# Editing an antibody Fv against a Corallococcus carboxypeptidase regulatory-like domain-containing protein

The target is a carboxypeptidase regulatory-like domain-containing protein from Corallococcus, possibly just one domain of it: MTRPVRERVRTRLSVAIQVVGAVSGRVLTSRVGFLFPDPEQHWEPRLTSDGYHVFVGIPVGNHVVRITAPAHQPLDTAFTVPESPDDSNAVLTFALQPLPLPAIR

The starting Fv, numbered sequentially along each chain: VH: QVQLKESGPGLVAPSQSLSITCTVSGFSLTKYTISWIRQPPGKGLEWLGVILGIGTTNYNSAFLSRLSISKDNSKSQVFLKMNSLQTDDTAIYYCVRDTNDYSDVWGAGTTVTVSS VL: DVLMTQTPLSLPVSLGDQASISCRSSQSFNYEGVSLDVEWYLQKPGQSPQLLIYKTSNRFSGVPDRFSGSGSGTDFTLKINRVEAEDLGLYYCFQALYNPATFGGGTKLEIK

All structures and binding effects here come from computation, not measurement.

## The light-chain loops, CDR-H2 and CDR-H3

Trial 1 pairs VL E32L with VL Y98F. VL E32, in CDR-L1, makes a salt bridge and a backbone hydrogen bond with target R31, while VL Y98, in CDR-L3, packs against target P98 and L101. The pair makes for a far worse predicted binder, and the starting design remains the incumbent. The variant cannot be placed reliably on the target. I suspect the leucine, which cannot pair with an arginine, though the edits are not tested separately.

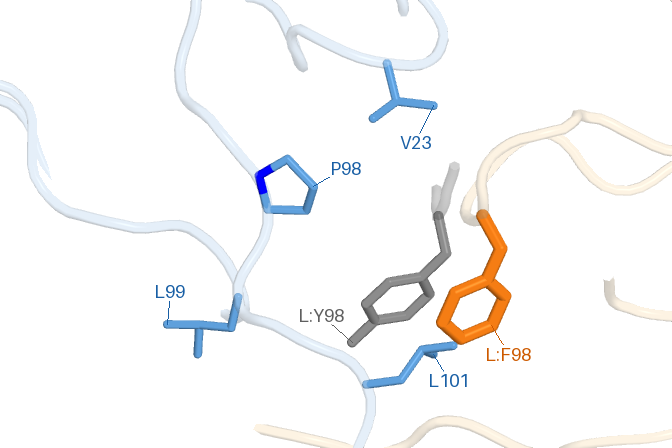
VL Y98F near target P98, L99 and L101, with the old side chain gray, the new one orange and the target blue. Each close-up shows one of several predicted models, with close polar atoms joined by dashes; the text counts only contacts that most of the models share.

Trial 2 brings VH N58S and VH N100P. VH N58, in CDR-H2, rests on target V23; VH N100, in CDR-H3, lies against target V27 and shares a main-chain hydrogen bond with it. The interface is likely better than the incumbent's, so both edits are carried forward. The serine hydrogen-bonds to the backbone of target A22, and the proline keeps both V27 contacts, presumably bonding through its carbonyl, since it has no amide hydrogen. The new bond or a stiffer loop could explain the gain.

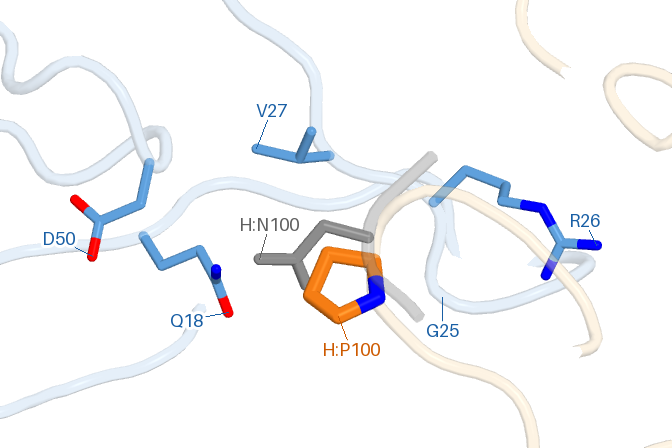
VH N100P beside target Q18, R26 and V27.

Trial 3 combines the reversal VH P100N, at the contact with target V27, with VL Y31W, where the CDR-L1 tyrosine covers target P70, A71 and L99. The variant is expected to bind about as tightly as the incumbent, which stays. Both new residues keep the old contacts, so either aromatic seems to suit that nonpolar patch. This hints that VH S58 supplied the previous gain, unless the tryptophan masks a loss from removing the proline.

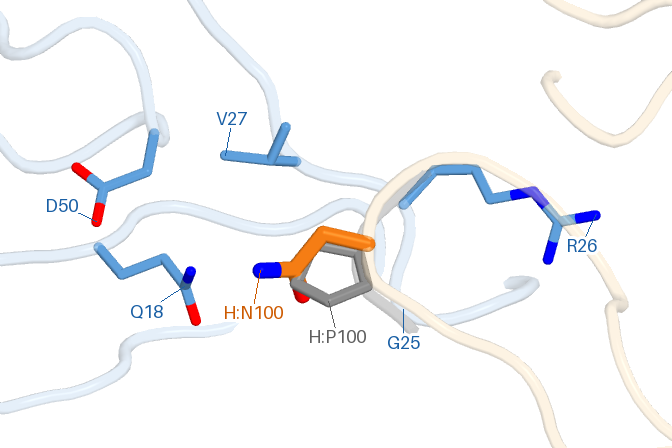
VH P100N beside target Q18, R26 and V27.

Trial 4 tries VH S58L and VL L97W. The serine holds the backbone of target A22, and the CDR-L3 leucine only grazes target V23, H72 and P98. Predicted affinity falls sharply, and the incumbent stands. No credible complex emerges. Leucine cannot make the serine's side-chain hydrogen bond, and tryptophan may be too large for its space; either could be responsible.

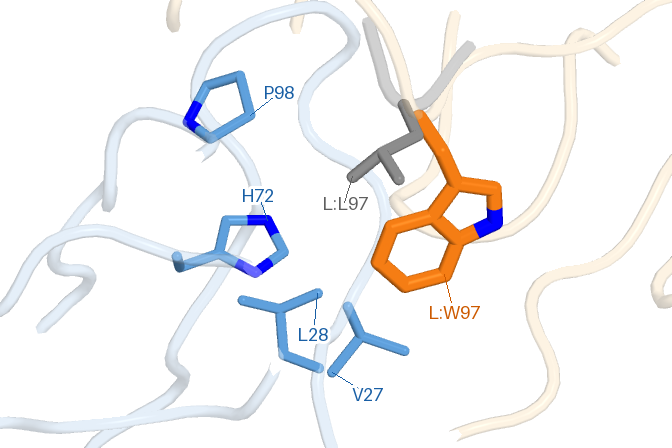
VL L97W laid onto the earlier design's pose, near target H72 and P98.

## The heavy chain along the target's A22–V27 loop

Trial 5 introduces VH T33Y and VH D98E. The CDR-H1 threonine brushes target S24 and G25, and the CDR-H3 aspartate forms a salt bridge with target R26. These edits make for a much poorer predicted binder and are dropped. The binding mode becomes uncertain. The charge is conserved but both side chains grow, so crowding against the target loop is a reasonable guess.

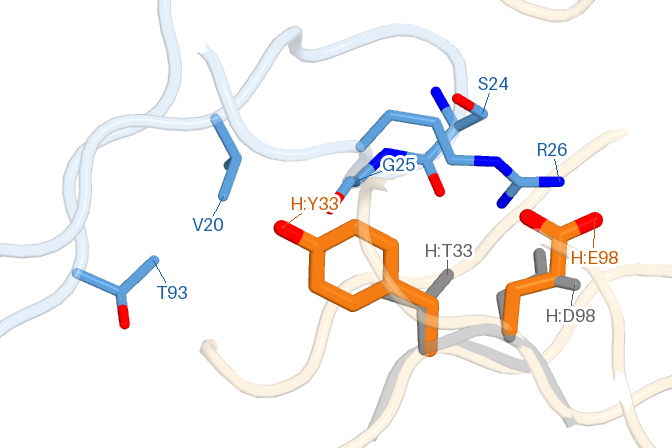
VH T33Y and VH D98E laid onto the earlier design's pose, by target S24, G25 and R26.

Trial 6 joins VH S58D, at the hydrogen bond to target A22, with VH D101E, where the CDR-H3 aspartate lightly touches target R26 and V27. The modelled interface is far worse than the incumbent's, and neither edit survives. There is no dependable pose to inspect. If the serine donates its bond to a backbone carbonyl, a charged aspartate could not replace it, but the longer acid at VH 101 may also contribute.

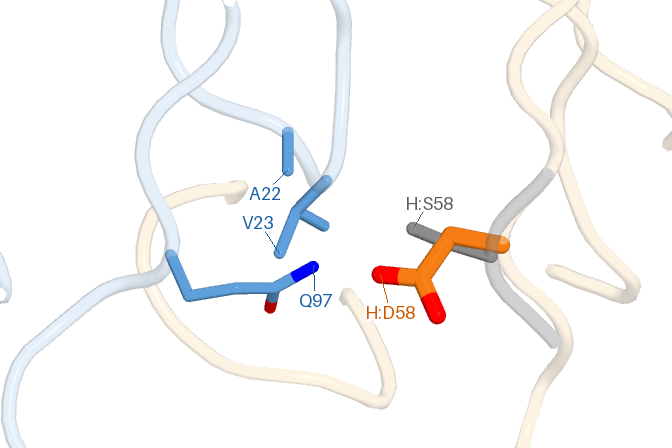
VH S58D near target A22, V23 and Q97.

Trial 7 tests VH T33I and VL Y98K. The threonine skims target S24 and G25, and the tyrosine lies on target L101. This variant is likely to bind far more loosely, leaving the incumbent in place. It finds no convincing position on the target. Lysine puts a charge where a ring met a leucine, and isoleucine adds bulk beside the target loop; both are plausible liabilities.

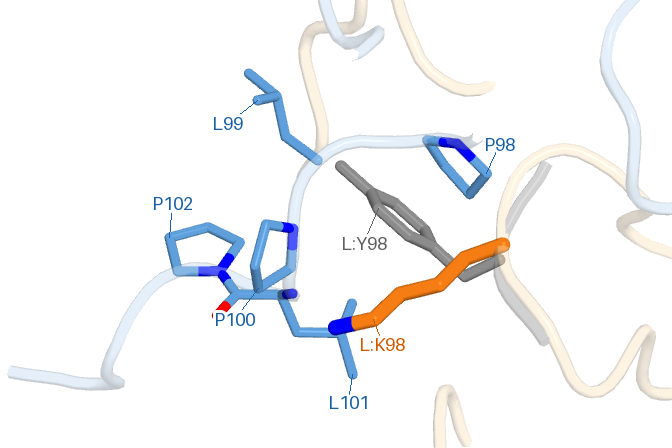
VL Y98K laid onto the earlier design's pose, near target P98, L101 and P102.

Trial 8 takes VH T33I with VH T99I. The first threonine borders target S24 and G25, while the second, in CDR-H3, just reaches target G25 and R26. Computed affinity drops steeply, and the edits are discarded. The pose is again unreliable. All three variants enlarging VH 33 have fared badly, which suggests little room there, although each carries a second edit.

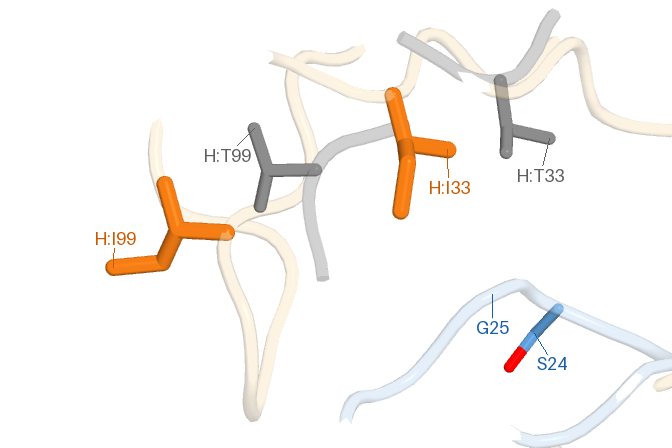
VH T33I and VH T99I beside target S24 and G25.

Trial 9 makes VH P100S and VH Y102D, both in CDR-H3. The proline packs and hydrogen-bonds with target V27, whereas the tyrosine has only a glancing contact with target R26. The result is a far worse predicted binder, so the incumbent holds. No trustworthy complex is found. Since asparagine is tolerated at VH 100, proline is not essential, and I lean toward the loss of the tyrosine, which may support the loop's shape.

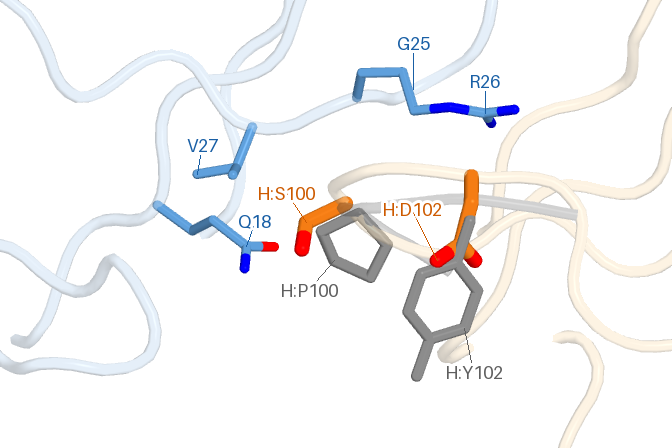
VH P100S and VH Y102D laid onto the earlier design's pose, near target R26 and V27.

## Around target S24 and R26

Trial 10 couples VH D101T with VL A96S. The aspartate sits at the edge of target R26 and V27, and the CDR-L3 alanine bonds to target S24 through its backbone. The interface is likely better than the incumbent's, and both edits are kept. VH T101 makes a backbone hydrogen bond to target R26, VL S96 hydrogen-bonds to target S24, and VH L52 gains packing on target A22. Small hydroxyl side chains may let the Fv settle more closely on this loop, but the credit cannot be divided.

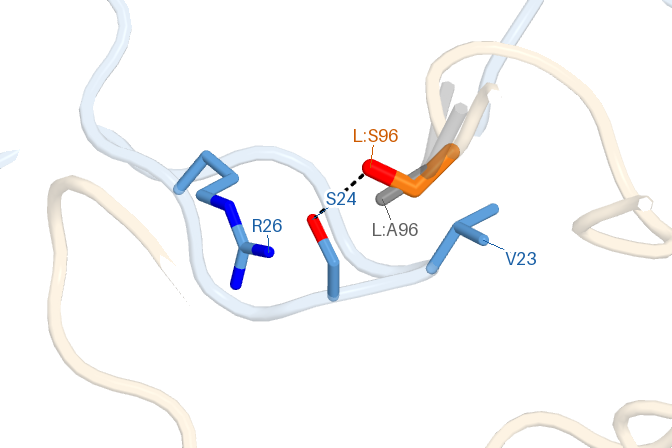
VL A96S beside target V23, S24 and R26.

Trial 11 is a single edit, VH D98V, at the aspartate that forms a salt bridge with target R26. The variant is predicted to bind more tightly and becomes the incumbent. Valine only brushes target S24, G25 and R26, but VL S96 now packs on target S24 and VL N99 on target V23. The arginine has another acidic partner in VL E39, so the aspartate may have cost more to strip of water than its salt bridge repaid. That would also fit the glutamate in trial 5.

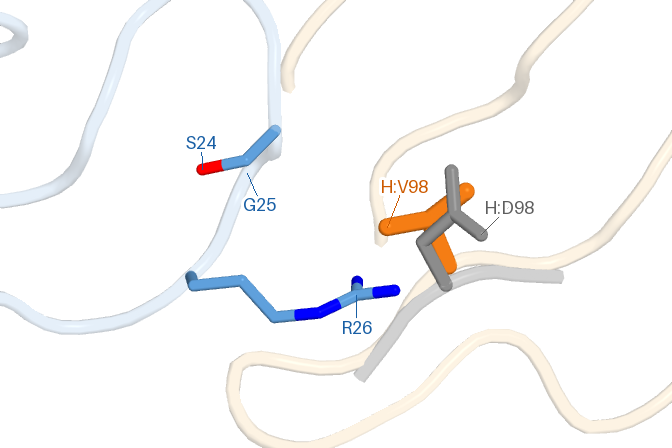
VH D98V beside target S24, G25 and R26.

Trial 12 makes VH Y102E alone, replacing the tyrosine that grazes target R26. Predicted affinity decreases, and the edit is set aside. The glutamate finds no stable target contact. VH D104 gains a salt bridge to target R26, VH V98 packs on that arginine and VH T33 on target G25, but VH S103 loses its hydrogen bond to R26 and VH L52 leaves target A22. The tyrosine probably helps organize CDR-H3, consistent with the aspartate in trial 9.

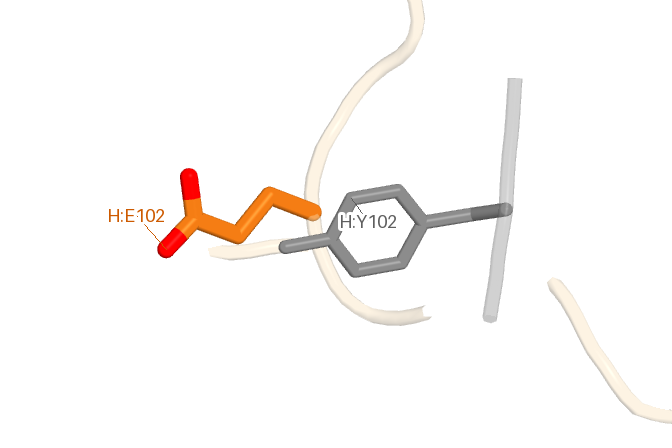
VH Y102E, with the old binder laid onto the new pose and no target residue close enough to draw.

## The flanks of the central loop

Trial 13 combines VH T33S with VL Y98F. The threonine just meets target G25, and the tyrosine packs against target L101. Together they make for a better predicted binder, and both are carried forward. The serine has no persistent target contact, while the phenylalanine stays on L101. The contacts do not explain the gain, though less crowding at VH 33 would fit the earlier results. Tolerance of VL F98 here also points to VL E32L as the trouble in trial 1.

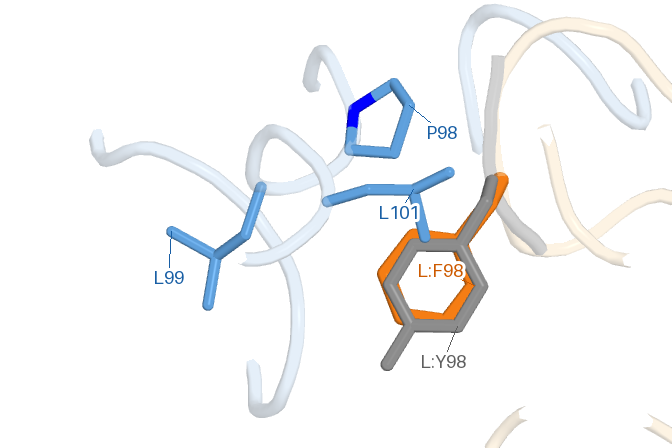
VL Y98F near target P98, L99 and L101.

Trial 14 tries VH T101H, where the threonine now only lightly touches target R26. The modelled interface is about equal to the incumbent's, so threonine stays. Histidine brushes target R26, V27 and D50 without engaging any firmly, suggesting a peripheral position with room for different neutral polar residues.

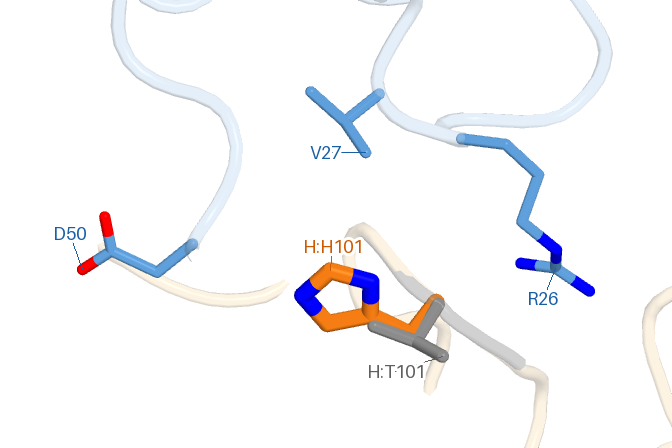
VH T101H near target R26, V27 and D50.

Trial 15 pairs VH S58T with VL L97V. The serine bonds to the backbone of target A22 and packs on target V23; the leucine now rests on target A71. Binding is likely on par with the incumbent, which is retained. Threonine keeps the A22 bond and adds one to target Q97, while valine only skims target A71, H72 and P98. VL V34 gains packing on target S30 and R31, and VL F98 on A71, but VH L52 loses target A22 and VH P100 loses target Q18. These shifts appear to cancel.

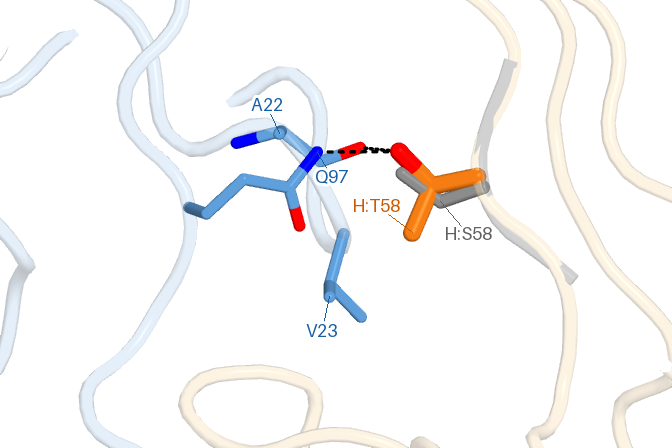
VH S58T near target A22, V23 and Q97.

## The complex as a whole

The best design is that of trial 13, carrying VH T33S, N58S, D98V, N100P and D101T with VL A96S and Y98F. It has a confidently modelled interface and is predicted to bind far better than the start.

Its sequence: VH: QVQLKESGPGLVAPSQSLSITCTVSGFSLTKYSISWIRQPPGKGLEWLGVILGIGTTSYNSAFLSRLSISKDNSKSQVFLKMNSLQTDDTAIYYCVRVTPTYSDVWGAGTTVTVSS VL: DVLMTQTPLSLPVSLGDQASISCRSSQSFNYEGVSLDVEWYLQKPGQSPQLLIYKTSNRFSGVPDRFSGSGSGTDFTLKINRVEAEDLGLYYCFQSLFNPATFGGGTKLEIK

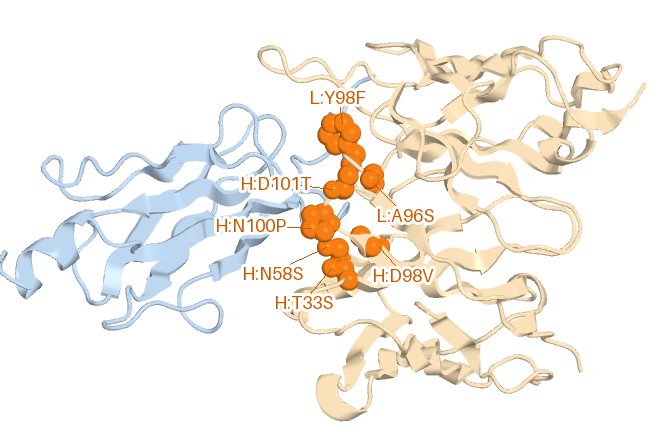
The whole final complex, with the target pale blue, the binder pale orange and side chains that differ from the start as orange spheres.

## What the target wants

The predictions favor a close fit around the target's A22–V27 loop. Serine or threonine at VH 58 bonds to the backbone of target A22, while VH W47, VH V50 and VL N99 enclose target V23 and a small VL S96 meets target S24. Proline or asparagine at VH 100 preserves the main-chain bond to target V27. Target R26 is held by VL E39, VH S103 and the backbone of VH T99, and at VH 98 valine is preferred to a further acid.

On the flanks, the models favor aromatics at VL 31 and VL 98, against target P70 and A71 and target L101 respectively. VL E32 is worth keeping near target R31, although only its backbone bond persists in the best design.

The clearest thing to avoid is an acid in place of VH Y102. On the weaker evidence of paired edits, the predictions also disfavor bulk at VH 33 or VL 97, leucine or aspartate at VH 58, and lysine at VL 98.